# Fitting a Minibinder to a Sulfurtransferase

A methionine near the end of the target's chain offers a long, flexible, nonpolar side chain for a binder to rest against. The target is a sulfurtransferase from Gammaproteobacteria, possibly a single domain of it, and the binder is a 93-residue helical protein.

Target sequence: MIIPASDLITAAKSNCDCLDHVQAKLFFDRNEDTIVIDVREPKEAESSKLKESVNIPRGLLEMKIMDICDKHDAPILVHCKTGGRASLSANTLQIMGYSNVHVIVADYDDLKMTFG

Starting binder: GNNGGAEVDQAQDDQFILQMFQIAYEFRKRIFEELEASPDPGDKNSPAYKEYKRKMDEFDKVFDEYLREAKKARTASAFEKIISELAAFAASL

The two are predicted to dock like this:
Amino acid sequence: MIIPASDLITAAKSNCDCLDHVQAKLFFDRNEDTIVIDVREPKEAESSKLKESVNIPRGLLEMKIMDICDKHDAPILVHCKTGGRASLSANTLQIMGYSNVHVIVADYDDLKMTFG
Amino acid sequence: GNNGGAEVDQAQDDQFILQMFQIAYEFRKRIFEELEASPDPGDKNSPAYKEYKRKMDEFDKVFDEYLREAKKARTASAFEKIISELAAFAASL
Repeated sequence: MIIPASDLITAAKSNCDCLDHVQAKLFFDRNEDTIVIDVREPKEAESSKLKESVNIPRGLLEMKIMDICDKHDAPILVHCKTGGRASLSANTLQIMGYSNVHVIVADYDDLKMTFG
Repeated sequence: GNNGGAEVDQAQDDQFILQMFQIAYEFRKRIFEELEASPDPGDKNSPAYKEYKRKMDEFDKVFDEYLREAKKARTASAFEKIISELAAFAASL
């Protein structure tokens, strides 16, 4: 039996604090030094990205995150196009020891329109 | 207003700030949809694209000012005034 991607994503979301695009903007506004990580592929980020975000494609996240954030309790928001890749990424960051990771579950276009 | 004279707690403050972010979302979505309805929405030199950018830049500047004022507000009445003015400004663009 092969586990469907949707089941993995559902499980990942249950282990994370999930925010919609407006809640994510409030969190960013309320928490100094929030790190926003865009785990989409580089071409997605080249076409449009949040000005607040750093693009670290999901496949490189574990190798690059320490360059961006070396504090285990730093507030981190993770987003992708719809939330699936971000949920899986957040679980990996939690496994690595990051204790303050939140997933943005929203369509990127709505997220961009909220963030500006 | 409703209970506009009494000081708001953190949950009420968060509720008002969420409304402001919702206004920003709805405004930016509207002007983007207006651009997409124009004859050549991909042309960044078109009058429609230039107007879209002008509205976006002006809204962002004014929104930042209202957000700073909202962070100083203590009462529901003060928040409601800010939200009403922000919504009216967005509608004017």

All structures and binding outcomes here come from computed models of the complex, not from measurement.

The methionine is target M113. At the start, binder Y25, R28, K29 and F32 gather around it. Earlier on the same helix, the binder's first, I17, L18 and F21 lie against target L26, while D13 and D14 pair with target R30. From the second helix, K71 reaches target D29. Each mutant is made from, and compared with, the best design so far, called the template. Edits always refer to the binder.

## 1. F21Y

F21Y appears to improve predicted binding greatly. In the first helix, the phenylalanine lies against target K25, L26 and D29. The tyrosine keeps K25 and meets V22, while binder K71 loses its salt bridge to D29. A ring tipped with a hydroxyl plausibly suits this partly nonpolar, partly charged surface, although the contacts do not explain so large a gain. This mutant becomes the template.

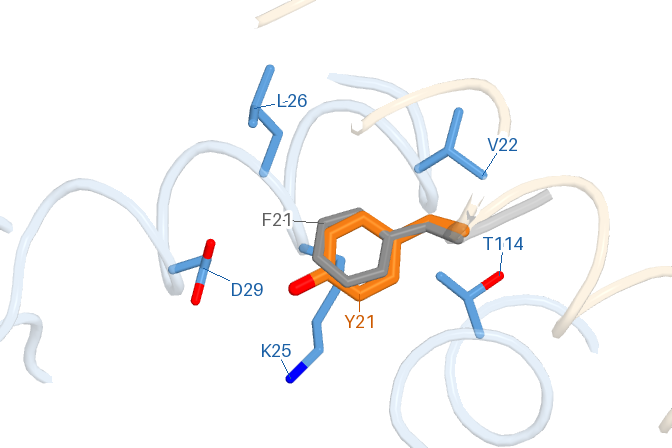
F21Y beside target V22, K25, L26 and D29, with the old side chain gray, the new one orange and target residues blue. These views use one predicted model apiece and draw its polar contacts as dashes; the discussion ignores those that don't recur across predictions.

## 2. A24N

With A24N, the binder is predicted to hold the target less firmly. The alanine only grazes target M113, whereas the asparagine hydrogen-bonds to the backbone of T114. However, binder R28 loses its own bond to that backbone and its contact with G116, and Y25 loses touch with T114. The new bond seems to cost more than it supplies, so alanine stays.

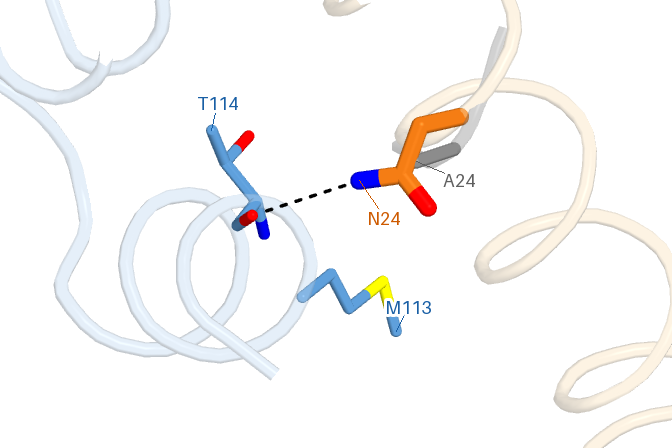
A24N next to target M113 and T114.

## 3. D14R, Y21R and F32L

Carrying D14R, Y21R and F32L, the binder is expected to bind far worse than the template. No reliable complex emerges. The edits put positive charges where the template meets target R30 and K25, and remove a ring from M113. Repulsion is plausible, but the blame cannot be divided.

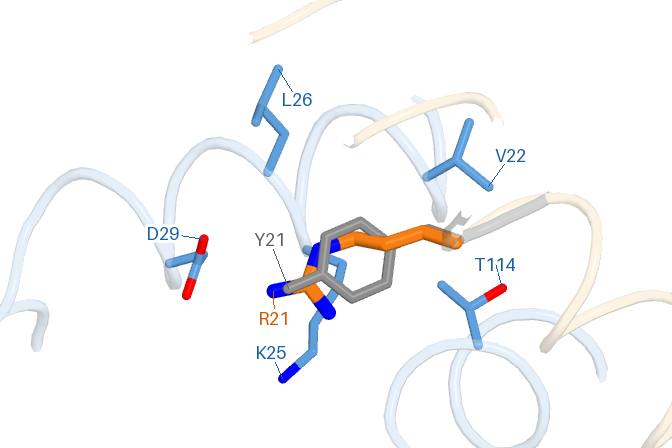
Y21R, overlaid on the template's pose, near target V22, K25, L26 and D29.

## 4. Y21Q

One would expect the Y21Q mutant to bind much more weakly than the template. The model cannot place it with confidence. Glutamine can hydrogen-bond but lacks the broad face that tyrosine lays on target V22 and K25, which suggests that the ring itself matters.

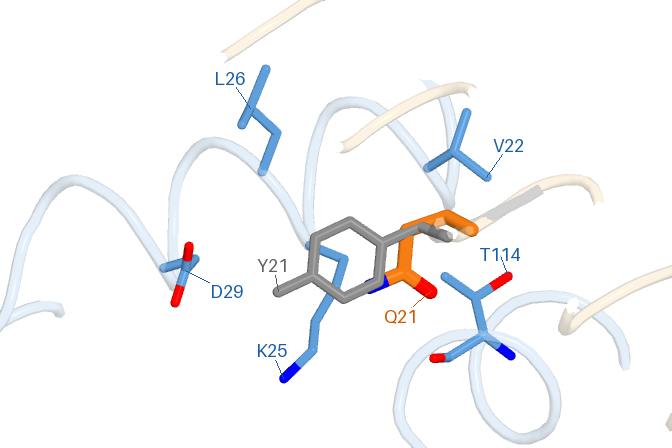
Y21Q, superimposed on the template's pose, by target V22, K25, L26 and D29.

## 5. Y25F, F32L and K71E

With Y25F, F32L and K71E, the predicted grip is far looser than before. The binding arrangement becomes uncertain. Phenylalanine lacks the hydroxyl with which Y25 bonds to target D110, and leucine changes the packing on M113. K71 has no lasting contact to lose, but glutamate there may repel target D29. Any of these could contribute.

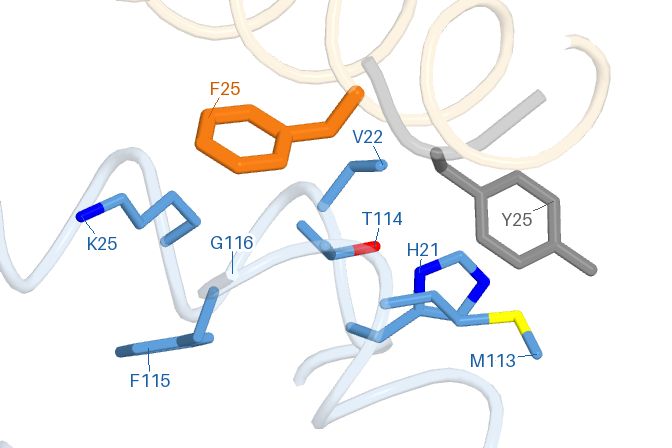
Y25F, set on the template's pose, among target H21, M113 and T114.

## 6. D14G

D14G appears to impair predicted binding severely. The aspartate rests on target L26 and forms a salt bridge with R30; with glycine, no dependable complex is found. Glycine can supply neither interaction and also tends to destabilize helices, so both effects may be at work.

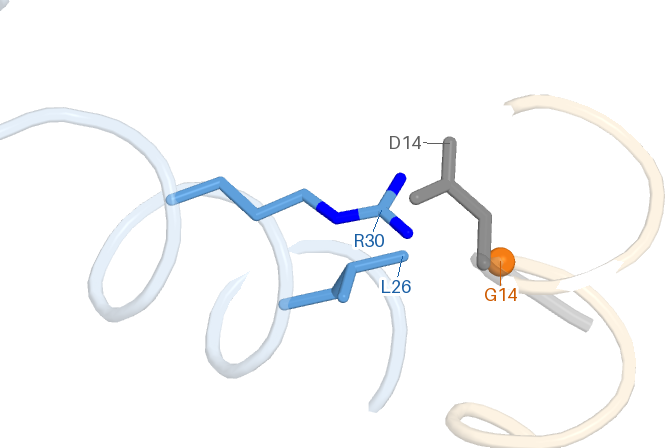
D14G opposite target L26 and R30.

## 7. I17L and L67E

With I17L and L67E, the modelled binder holds the target more firmly. Leucine 17 sits on target L26, as isoleucine did. In the second helix, L67 only brushes target D29, whereas E67 forms a salt bridge with K25, despite lying near the like charge of D29. That bridge is an attractive explanation, but neither edit is tested alone. Both enter the template.

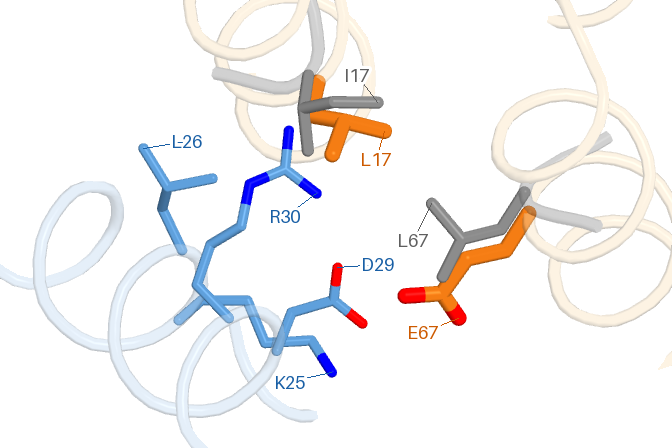
I17L and L67E with target K25, L26, D29 and R30.

## 8. K50L

Carrying K50L, the binder is predicted to bind much like the template. Neither side chain at this second-helix position makes steady contact with the target, which probably explains the indifference. The template is unchanged.

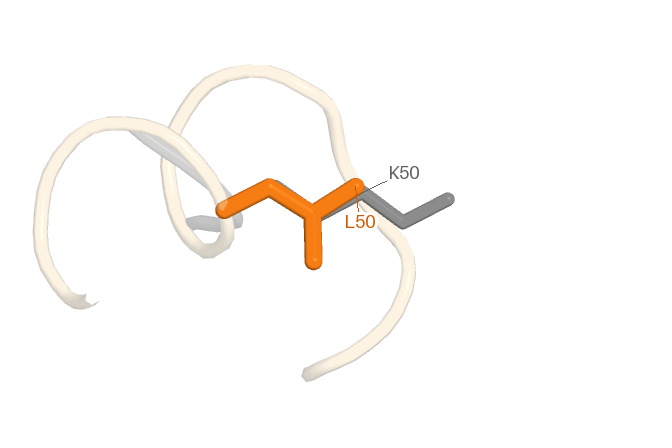
K50L, with no target residue near enough to draw.

## 9. L18K and Y25N

One would expect the mutant with L18K and Y25N to bind far more weakly. Its position on the target is unresolved. Lysine brings charge to the nonpolar contact with target V22 and L26. Asparagine is probably too short to span H21, D110 and M113 as tyrosine does.

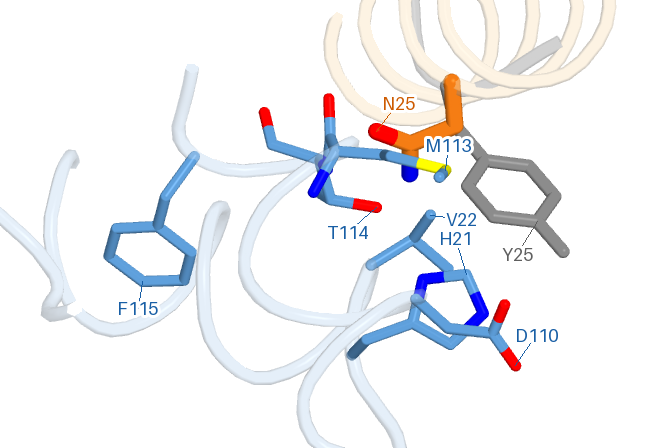
Y25N, laid over the template's pose, near target H21, D110, M113 and T114.

## 10. A24Q

The A24Q mutant's computed grip is looser than before. Glutamine only skims target T114. Binder L18 gains contact with Q23, and K29 trades its packing on M113 for a salt bridge with D110, but R28 loses G116. Asparagine at 24 also costs R28 that contact, suggesting that larger side chains here disturb the arginine's fit.

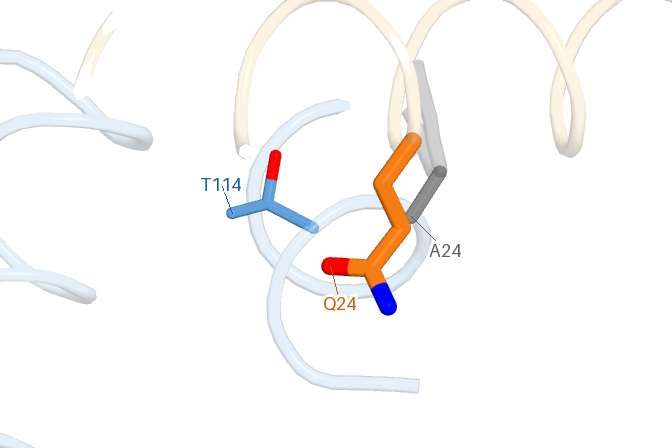
A24Q alongside target T114.

## 11. L17D and Y25K

Together, L17D and Y25K appear to impair predicted binding sharply. No convincing complex results. Aspartate sets a charge against nonpolar target L26. Lysine could in principle pair with D110, but offers no ring for H21 and M113. Their separate costs are unknown.

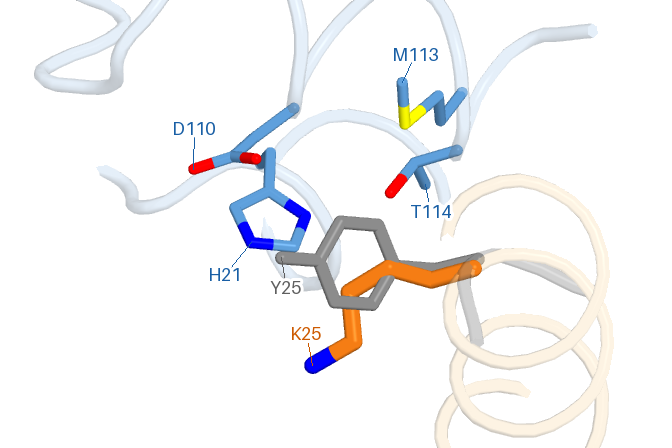
Y25K, placed on the template's pose, facing target H21, D110, M113 and T114.

## 12. L18E and Y25V

With L18E and Y25V, the binder is expected to hold the target far less firmly. The model finds no trustworthy fit. A negative charge at 18 seems ill suited to target V22 and L26, while valine at 25 has neither tyrosine's reach nor a group that can bond to D110.

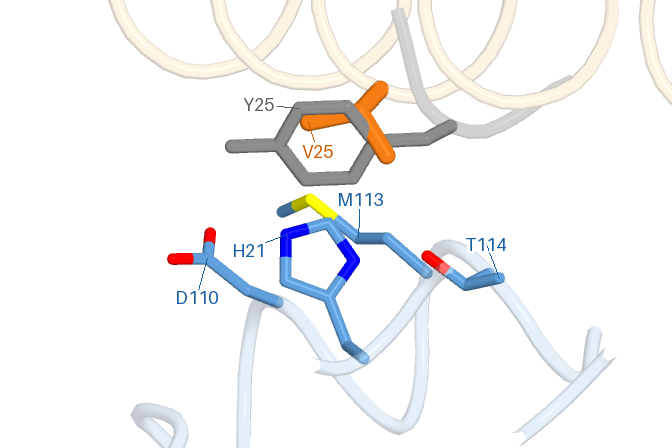
Y25V near target H21, D110, M113 and T114.

## 13. D13E, Y25H and E67R

Carrying D13E, Y25H and E67R, the binder is predicted to bind far worse than the template. Histidine preserves tyrosine's packing on target H21 and M113 and its hydrogen bond to D110. Residue 13 loses its salt bridge with R30, and residue 67 switches partners from K25 to D29. These modest shifts do not readily explain the drop: a mutant can keep similar contacts and still fare poorly.

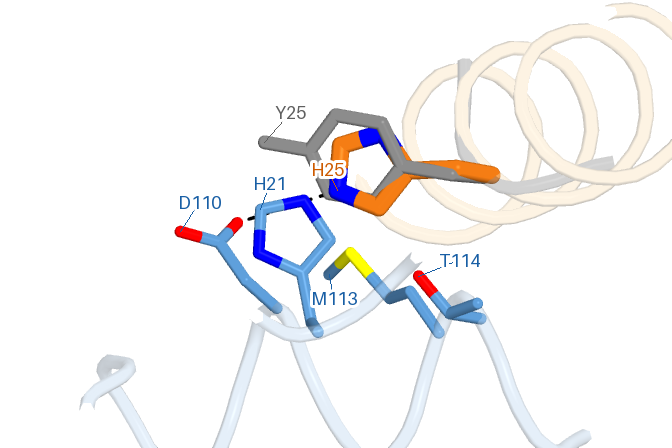
Y25H with target H21, D110, M113 and T114.

## 14. Y21L, R28V and K71E

One would expect Y21L, R28V and K71E together to weaken binding greatly. The mutant has no well-defined placement. In the current template, Y21 covers target V22, K25 and L26 and hydrogen-bonds to D29, a bond leucine cannot make. Valine likewise cannot reproduce R28's bonds to the backbone of M113 and T114, and E71 adds negative charge near D29.

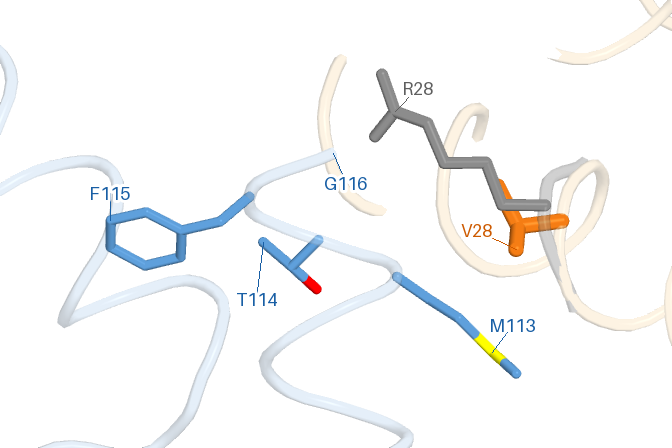
R28V, overlaid on the template's pose, beside target M113 through G116.

## 15. R28H

The R28H mutant's predicted grip is far looser than before. This edit alone leaves the complex in doubt. Arginine lies along target M113 and G116 while bonding to the backbone of M113 and T114. Histidine, shorter and mostly uncharged, probably cannot do both jobs.

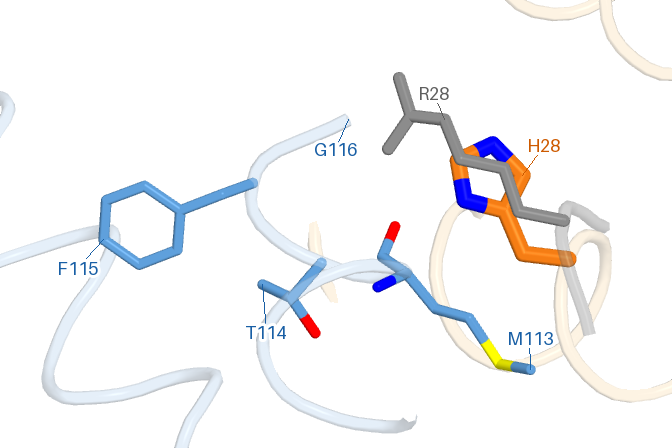
R28H against target M113 through G116.

## 16. R28G, E67Q and K71E

R28G, E67Q and K71E appear to damage predicted binding badly. No credible arrangement is found. Glycine removes the side chain that grips the target's chain end, glutamine gives up the charge that pairs with K25, and E71 may repel D29. Given R28H, losing the arginine could suffice.

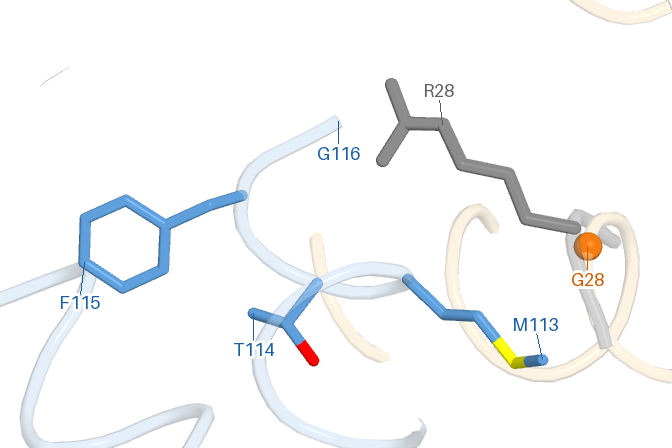
R28G, superimposed on the template's pose, by target M113 through G116.

## 17. Q10E, A24N and K71H

With Q10E, A24N and K71H, the modelled binder holds the target much less firmly. Residues 10 and 71 lose their faint contacts with target R30 and D29, and N24 only grazes M113 and T114. Although binder L18 gains Q23, R28 loses G116 and its bond to T114. This echoes A24N alone, though the other edits may add to the loss.

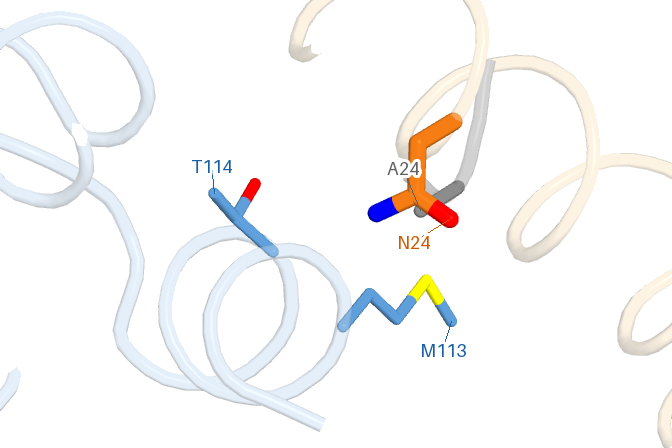
A24N close to target M113 and T114.

## 18. Q22R

Carrying Q22R, the binder is expected to bind about as well as the template. Glutamine just reaches target V22, while arginine rests against it. The added contact at this apparently peripheral position brings no clear benefit, and the edit is not kept.

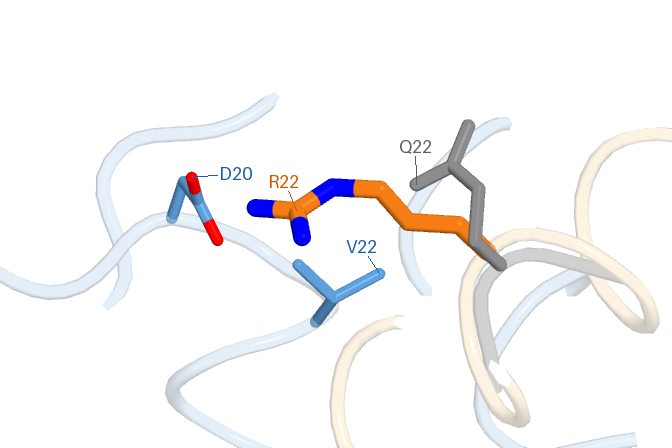
Q22R near target D20 and V22.

## 19. D13E, F32H and K50L

One would expect the mutant with D13E, F32H and K50L to bind more tightly than the template. Glutamate keeps the salt bridge with target R30, histidine keeps a ring on M113, and residue 50 stays out of contact. K50L alone is neutral, which points tentatively toward the other two edits, but the unchanged partners leave the gain unexplained. All three are kept.

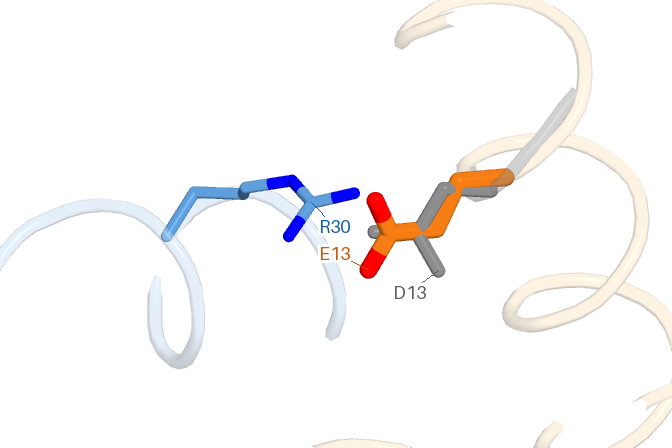
D13E next to target R30.

## The resulting design

The best design combines D13E, I17L, F21Y, F32H, K50L and L67E. Its interface is modelled with confidence, and it is predicted to bind far better than the starting binder.

Final sequence: GNNGGAEVDQAQEDQFLLQMYQIAYEFRKRIHEELEASPDPGDKNSPAYLEYKRKMDEFDKVFDEYEREAKKARTASAFEKIISELAAFAASL

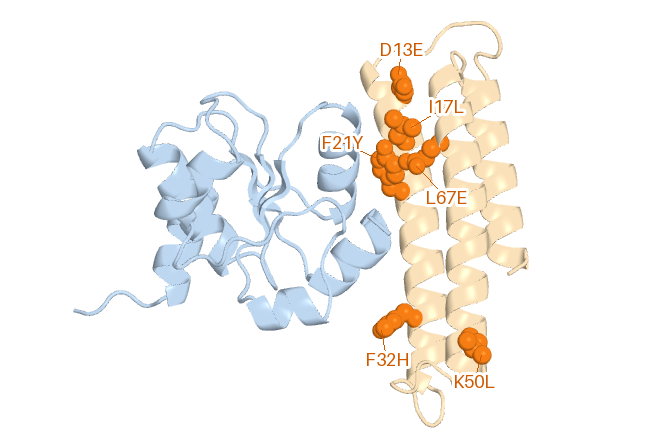
The whole complex, with the target pale blue, the binder pale orange and side chains that differ from the start as orange spheres.

## What this target wants

The predictions favor a helix that bridges the target's V22–R30 surface and its chain end around M113. Single edits give the firmest evidence: tyrosine at binder position 21 to cover target V22, K25 and L26; arginine at 28 to bond to the backbone of M113 and T114; aspartate at 14 to meet R30; and a small alanine at 24, which seems to leave the arginine undisturbed.

Combined edits give weaker support for leucines at 17 and 18 against target L26, tyrosine at 25 between H21, D110 and M113, a ring at 32 on M113, and acidic residues at 13 and 67 facing R30 and K25.

The models argue against charges at 17 and 18, nonaromatic side chains at 21 and 25, shorter residues at 28, glycine at 14 and amides at 24. A new contact is not necessarily a predicted gain, especially when it displaces one the interface already has.